# Side-chain swaps in a minibinder against bacterial DNA polymerase III subunit chi

Target, DNA polymerase III subunit chi: MTEVAFHFNAPDKLAYVCRLARKALRHRTQLVVLGSPPLLKALSPRLWSVSPTDFLAHAGEGDGADIMAFSPVVLLERLDGAPHHDMLVNLGGEVPEGFERFARVVEVVSATDEEDRHLARQRWKHYAAQGISIKRHDLVLKE

Starting binder: QNVDTSKLSPENLILLYAIRINMLILALYGGEEENDPEFKAMMNANGDKDAHLSYDERIRRARAAGDHGFARFLLEDMAAQ

Predicted starting complex, target first:
Amino acid sequence: MTEVAFHFNAPDKLAYVCRLARKALRHRTQLVVLGSPPLLKALSPRLWSVSPTDFLAHAGEGDGADIMAFSPVVLLERLDGAPHHDMLVNLGGEVPEGFERFARVVEVVSATDEEDRHLARQRWKHYAAQGISIKRHDLVLKE
Amino acid sequence: QNVDTSKLSPENLILLYAIRINMLILALYGGEEENDPEFKAMMNANGDKDAHLSYDERIRRARAAGDHGFARFLLEDMAAQ
């Protein structure tokens, strides 16, 4: 059964995805990041320059099936061609078609973008209506 | 290795090697994987045991537990109805 987890209150969603992707690689967890073309275009340079001395290599739809299958980090606009199903990171506003194939779905929710938070509440209700067990992880750091 | 390098564009060949190097560098310090409390927290996120309760009770319990971000999320959902 797919596990859905909401990671709340990301001050910078793309920075959080970079941190998660880095940790996933270190733990040999493969991930697919789903998002709109503008979001993925903004994310890719952040991954290449995650720090002054580090980078996170990734493949997308334009790189062909062999490269995508080889890459632990894949950026997609749609899940149809997903090469692996360990973890899905959803940056989009809608419940992804095909999410059920993934072992884990991570829903990232902005700390400040009201529209993003509104859509996330709708996705939460959708998962809950399907009887999916929803977990939560609060990203707000205190003190 | 199942990737046929003879058919790759120069950009895809560079990407293939970047992926290899990236995985080797990040995996080089394998001992750090054993002590990663942030990743464990990400993977072992709290269950939503209170989903059947009223918004007021869920908010009260979230605040009592110090889960102020979730309490805010519930307040916003309640206000939007």

All structures and binding outcomes below are computed predictions, and none has been tested experimentally.

## 1. Phe39→Lys

Phe39→Lys rendered the binder neither more nor less potent in predicted binding than the starting design, which remained the baseline. Phe39, in helix 2, had rested against target Lys23, Ala24 and His27, whereas lysine found no stable partner. The binder shifted, losing salt bridges to target Arg19 and Lys23 but gaining backbone hydrogen bonds to target Arg26, which may have compensated.

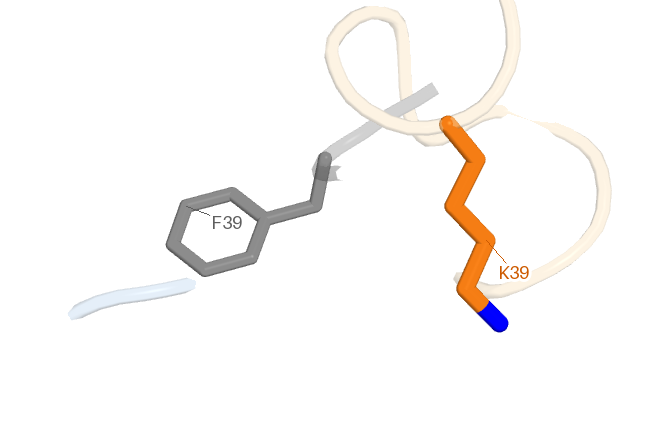
Phe39→Lys, with the old binder overlaid on the new pose, the old side chain gray and the new orange; target residues, blue elsewhere, are too distant to appear. In every panel, a dashed line is a polar contact in that particular model; some don't hold up in repeat predictions, and the text doesn't count them.

## 2. Met42→Tyr

Carrying Met42→Tyr, the binder was predicted to bind worse than the baseline, and the swap was dropped. Met42, in helix 2, had fitted among target His7, Tyr16 and Lys23. The variant could not be placed reliably, so it is only an inference that this site suits a flexible chain better than a rigid ring.

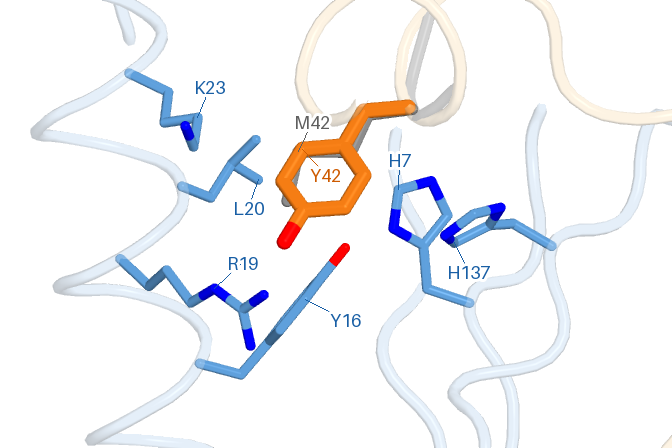
Met42→Tyr with target His7, Tyr16, Arg19, Leu20, Lys23 and His137.

## 3. Phe39→Trp/Asp67→Met

Phe39→Trp/Asp67→Met was flagged for a large predicted gain in affinity and became the baseline. Tryptophan kept the contacts with target Lys23, Ala24 and His27 and also reached Thr29. In a binder loop, Asp67 had formed a salt bridge with target Arg136 while lying near the like-charged Asp138; methionine packed against both. New backbone hydrogen bonds joined binder Ala41 and His68 to target His137 and Asp138, respectively. Broader aromatic packing and relief of repulsion are both plausible causes, but neither swap was tested alone.

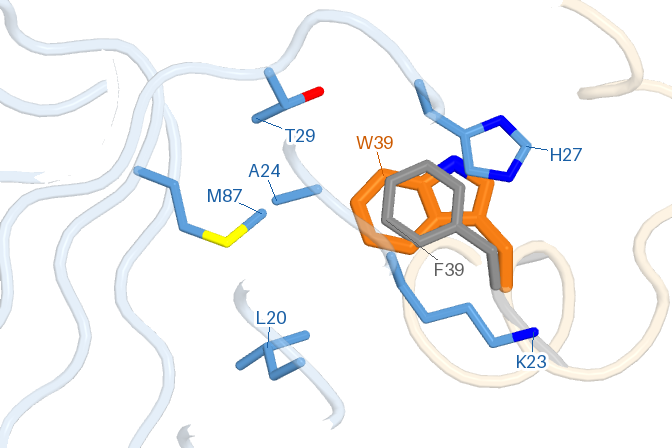
Phe39→Trp with target Leu20, Lys23, Ala24, His27, Thr29 and Met87.

## 4. Asn46→Pro

The binder was modified through Asn46→Pro, and its predicted affinity rose, so the swap was carried forward. This loop residue kept its backbone-to-backbone hydrogen bond with target Arg136, although its other hydrogen bonding to that residue disappeared. Binder Ala45 also left target Lys135, and binder Asp48 lost its salt bridge to target Arg136. The contacts do not explain the gain; proline may have stiffened the loop in a suitable shape.

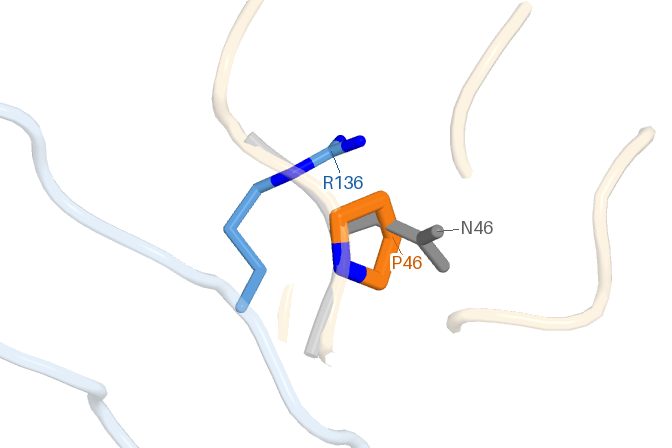
Asn46→Pro with target Arg136.

## 5. Leu8→Phe/Asp77→Phe

After Leu8→Phe/Asp77→Phe, predicted binding deteriorated sharply, and neither swap was kept. Binder Leu8, in a loop, had touched target Ile67, while binder Asp77, in helix 4, had lain against target Arg121 and paired with Lys125. The model gave no trustworthy arrangement for the variant. Loss of the charge pair or crowding by either ring could be responsible.

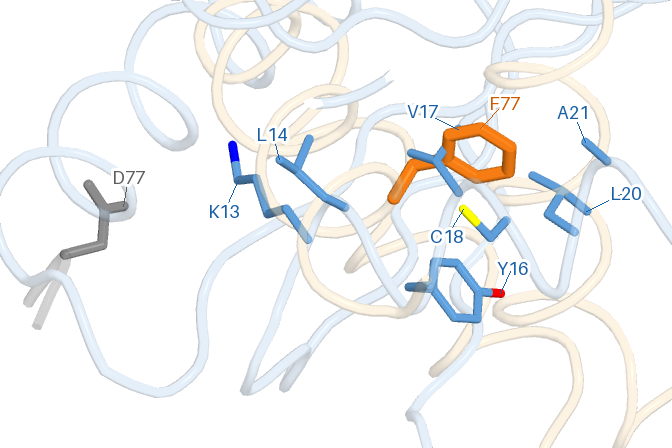
Asp77→Phe, with the variant overlaid on the earlier pose, and target residues including Lys13, Leu14, Tyr16, Val17 and Leu20.

## 6. Phe73→Val

Phe73→Val left the binder about equally potent in the model, and the baseline stood. In helix 4, Phe73 had contacted target Phe8, Ala120, Arg121 and Trp124. Valine gave up Ala120 and Trp124 but met target Arg117, and binder Asp77 gained a salt bridge to target Arg121, possibly offsetting the missing ring.

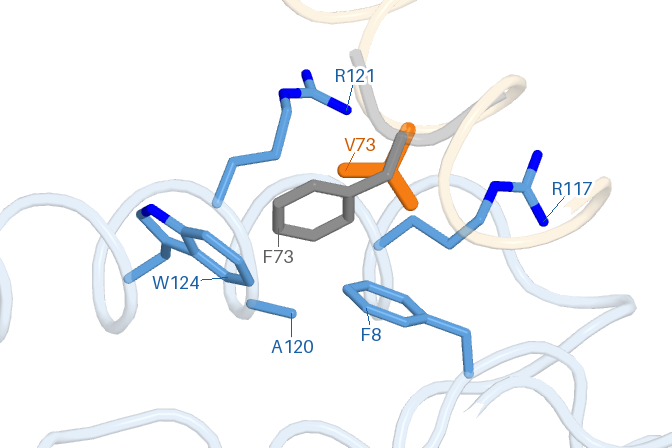
Phe73→Val with target Phe8, Arg117, Ala120, Arg121 and Trp124.

## 7. Leu26→Val

Carrying Leu26→Val, the binder was predicted to bind better than the baseline and replaced it. Leu26, in helix 1, had lain against target Leu25 and Arg26. Valine retained both and added target Arg28, while binder Ala18 came into contact with target Phe55. The shorter, β-branched side chain may have let the helix settle closer.

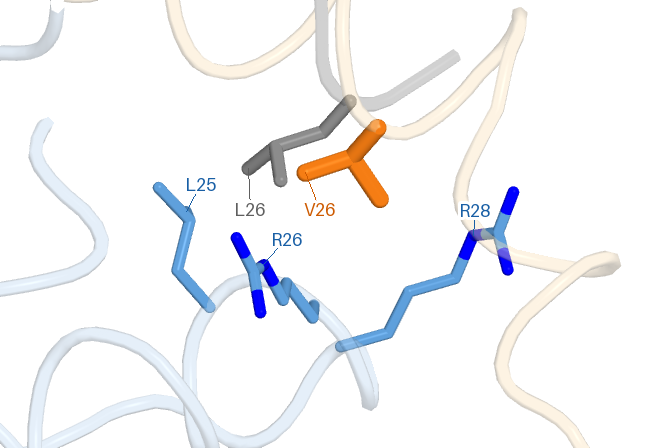
Leu26→Val with target Leu25, Arg26 and Arg28.

## 8. Gly47→Val

Gly47→Val registered as roughly neutral for predicted affinity and was not adopted. The loop kept its backbone hydrogen bond to target Arg136, and valine added packing against target Lys135. Binder Asp48 regained its salt bridge to target Arg136, but binder Met67 parted from target Asp138. There appeared to be room for a side chain here, with little net benefit.

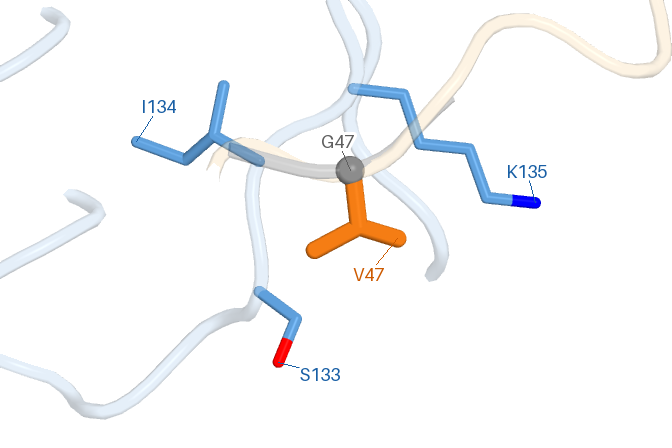
Gly47→Val with target Ser133, Ile134 and Lys135.

## 9. Ile19→Lys

When the binder was modified through Ile19→Lys, its computed affinity fell, and isoleucine was retained. Ile19, in helix 1, had nestled against target Ala57, Phe70 and Ser71. Lysine kept these neighbours, reached target His58 and hydrogen-bonded to Ser71. However, binder Leu15 lost target Ala59 and Asp63, and binder Asn12 lost its hydrogen bond to the Asp63 backbone. Accommodating a charge in this largely nonpolar patch probably disturbed the adjacent helical turns.

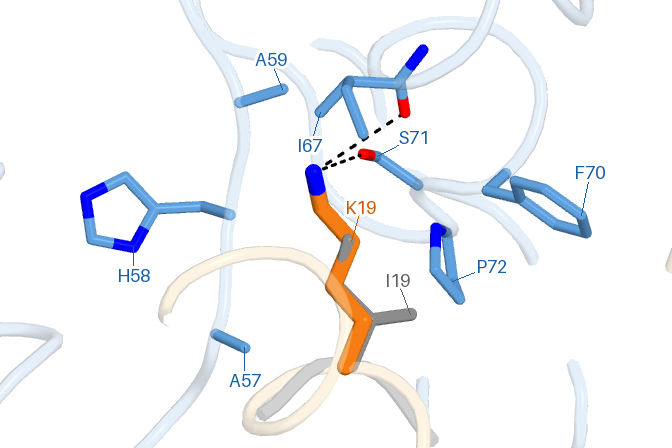
Ile19→Lys with target residues including Ala57, His58, Phe70 and Ser71.

## 10. Ala27→Arg

Predicted binding after Ala27→Arg remained comparable, leaving the baseline unchanged. Both side chains at this helix 1 position only grazed target Arg28, suggesting that the site was too peripheral for added length or charge to matter.

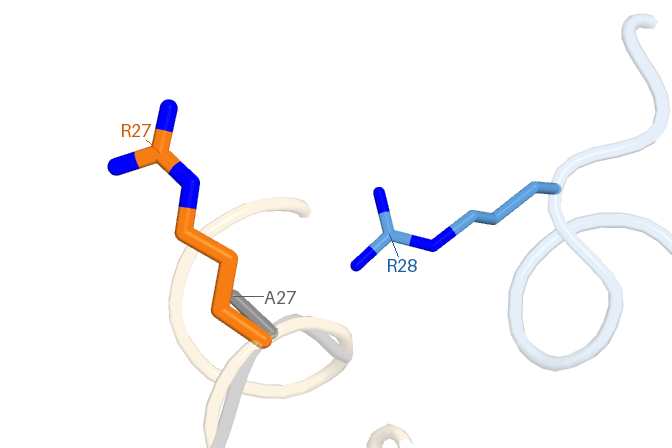
Ala27→Arg with target Arg28.

## 11. Arg20→Phe

Arg20→Phe rendered the binder less potent in the model and was discarded. Either residue at this helix 1 position lay against target Phe70, so the ring brought no new partner. Elsewhere, binder Asn12, Leu15 and Met67 lost contacts with target Asp63, Ala59 and Asp138, respectively. Arginine's flexible stem may already have supplied the useful packing without displacing the rest of the binder.

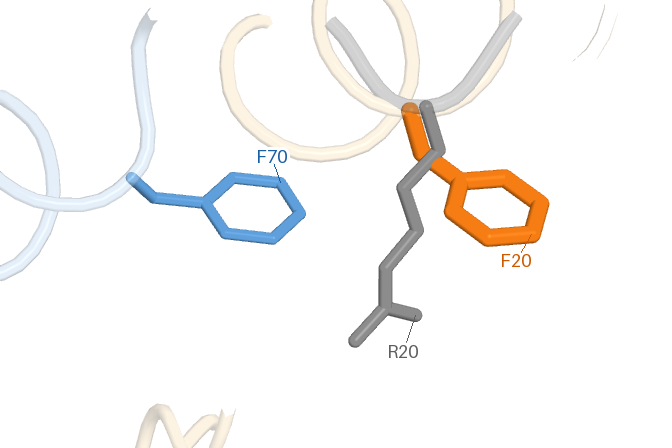
Arg20→Phe with target Phe70.

## 12. Ala18→Leu

With Ala18→Leu, the binder was expected to bind like the baseline, which was kept. Leucine met the same target residues from helix 1 as alanine had, Trp48 and Phe55, while binder Leu15 slipped off target Ala59. These aromatic residues seemed to tolerate the extra bulk without rewarding it.

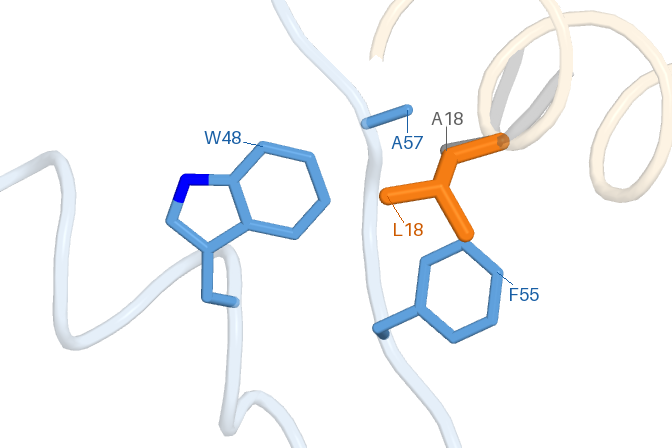
Ala18→Leu with target Trp48, Phe55 and Ala57.

## 13. Phe73→Val

Phe73→Val, now on the baseline containing Val26, was flagged as making little difference to predicted affinity and was not kept. As in design 6, valine held target Phe8 and Arg121 and exchanged Ala120 and Trp124 for Arg117. The salt bridge from binder Asp77 to target Arg121 also recurred, consistent with the same compensation.

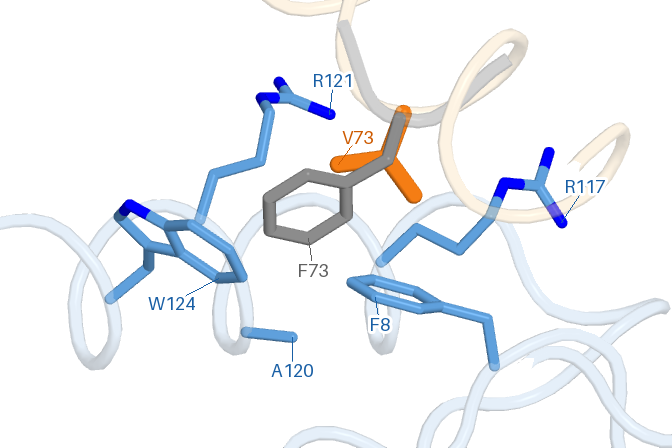
Phe73→Val among target Phe8, Arg117, Ala120, Arg121 and Trp124.

## 14. Ala45→Thr

The binder was altered through Ala45→Thr, and its predicted affinity fell, so alanine stayed. Threonine preserved this loop position's contact with target His137 and added target Arg136, to which binder Asp48 also formed a salt bridge. These gains do not account for the decline. A polar, branched residue might strain the loop or be costly to bury.

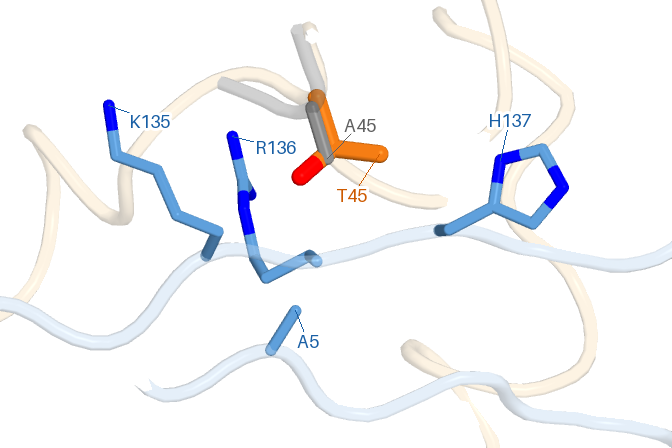
Ala45→Thr with target Ala5, Lys135, Arg136 and His137.

## 15. Glu33→Asp

Modelled binding after Glu33→Asp remained comparable, and the swap was not carried forward. Glu33, in helix 1, had only brushed target Arg26 and His27, whereas aspartate packed against His27 and hydrogen-bonded to it. Such a bond competes with water, which may explain its limited value.

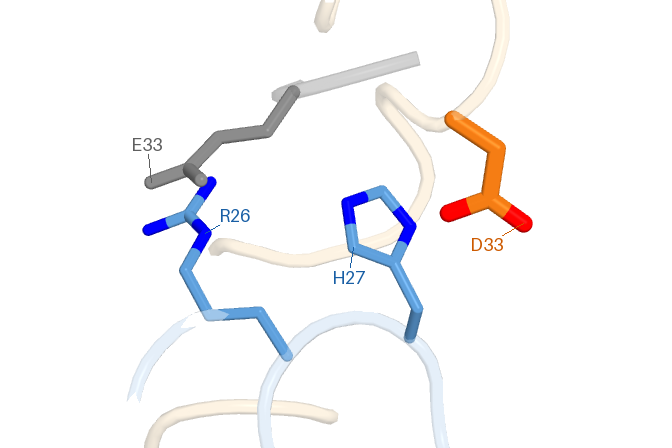
Glu33→Asp with target Arg26 and His27, the old binder overlaid on the new pose.

## 16. Pro46→Lys/Phe73→Trp

Pro46→Lys/Phe73→Trp made the binder neither more nor less potent by prediction, and the baseline stood. Lysine maintained the backbone pairing with target Arg136. Tryptophan kept the partners of Phe73, reached target Val109 and made a backbone hydrogen bond to target Arg121. Among other changes, binder Ala45 and Asp48 lost their packing against target His137 and Trp124, respectively. The larger ring may have offset the removal of proline, but the effects cannot be separated.

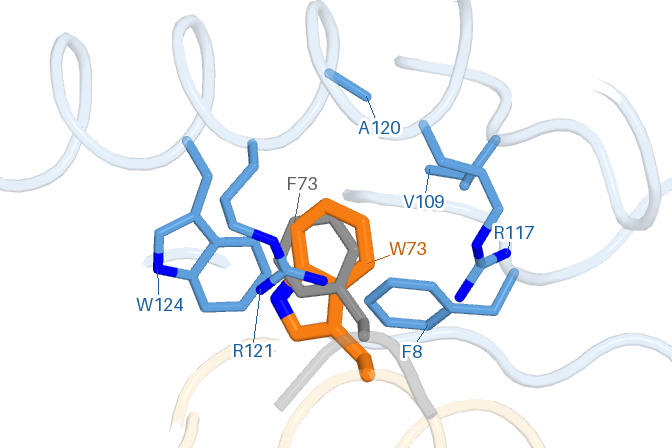
Phe73→Trp with target Phe8, Val109, Arg117, Ala120, Arg121 and Trp124.

## 17. Leu16→Glu/Glu38→Phe

Carrying Leu16→Glu/Glu38→Phe, the binder was predicted to bind much like the baseline, and neither swap was adopted. In helix 1, Glu16 lay against target Ile67 and Phe70 as leucine had. In helix 2, Phe38 replaced salt bridges to target Arg19 and Lys23 with packing against both residues and Tyr16. Nonpolar contact may have substituted for charge pairing, although opposing effects of the swaps are also possible.

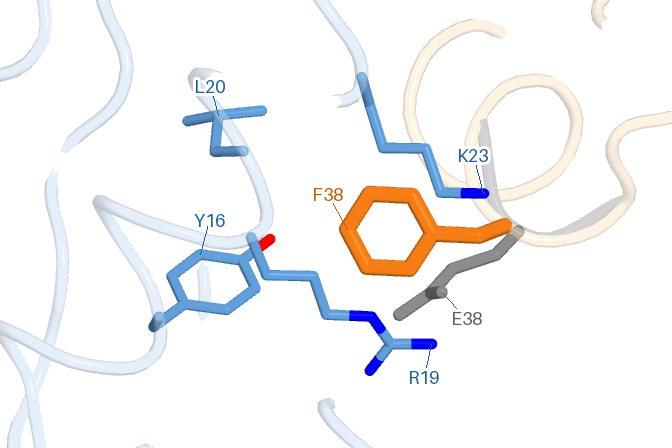
Glu38→Phe with target Tyr16, Arg19, Leu20 and Lys23.

## 18. Asp77→Ser

Asp77→Ser was flagged for a large predicted loss of affinity and was rejected. Aspartate had packed against target Arg121 and formed a salt bridge with Lys125, but serine made no lasting contact. Binder Pro46 and Gly47 also lost their backbone hydrogen bonds to target Arg136, and binder Asn12 left target Ile67. The carboxylate therefore appeared to anchor helix 4 and help position the whole binder. Its removal may also have contributed to the result of design 5.

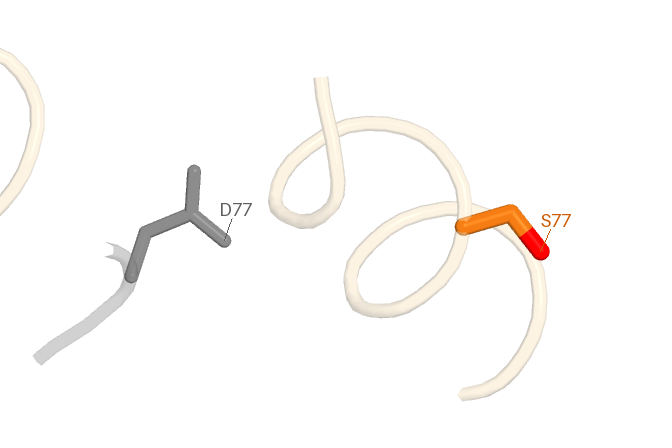
Asp77→Ser, with the old binder overlaid on the new pose and no target residue near enough to be drawn.

## Overall best design and target preferences

Design 7 ranked highest, combining Leu26→Val/Phe39→Trp/Asn46→Pro/Asp67→Met. Its predicted binding was far better than that of the starting design, and its interface was modelled with confidence.

Final binder: QNVDTSKLSPENLILLYAIRINMLIVALYGGEEENDPEWKAMMNAPGDKDAHLSYDERIRRARAAGMHGFARFLLEDMAAQ

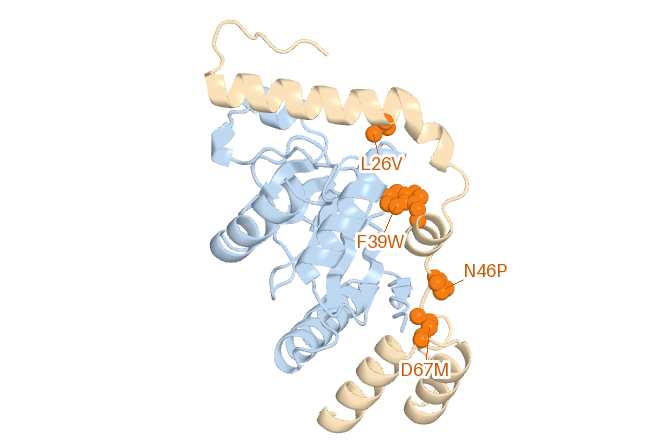
The final complex, with the target pale blue, the binder pale orange and side chains that differ from the start as orange spheres.

Along binder helix 1, the predictions favored a mostly aliphatic face, with Leu15, Ala18 and Ile19 covering the target patch around Trp48, Phe55, Ile67 and Phe70. Binder Asn22 hydrogen-bonded to the target backbone, and a compact valine at binder position 26 suited target Leu25, Arg26 and Arg28.

In helix 2, the preferred design placed a flexible Met42 against target His7, Tyr16 and Lys23. Binder Trp39, beside target His27 and Thr29, and an uncharged Met67, beside target Arg136 and Asp138, were favored as a pair. The binder loop at positions 45–48 held target Ile134 and Arg136 largely through backbone hydrogen bonds, with alanine preferred to threonine at 45 and proline to asparagine at 46. In helix 4, the predictions strongly favored an acidic residue at 77, opposite target Lys125, while position 73 accepted nonpolar side chains of different sizes against target Phe8.

The changes to avoid, by these predictions, were removing the charge of binder Asp77 and introducing lysine at 19, threonine at 45, phenylalanine at 20 or tyrosine at 42. Extra bulk at binder positions 18, 27 and 47 brought no clear benefit, and a new local contact was not by itself a reliable sign of better predicted binding.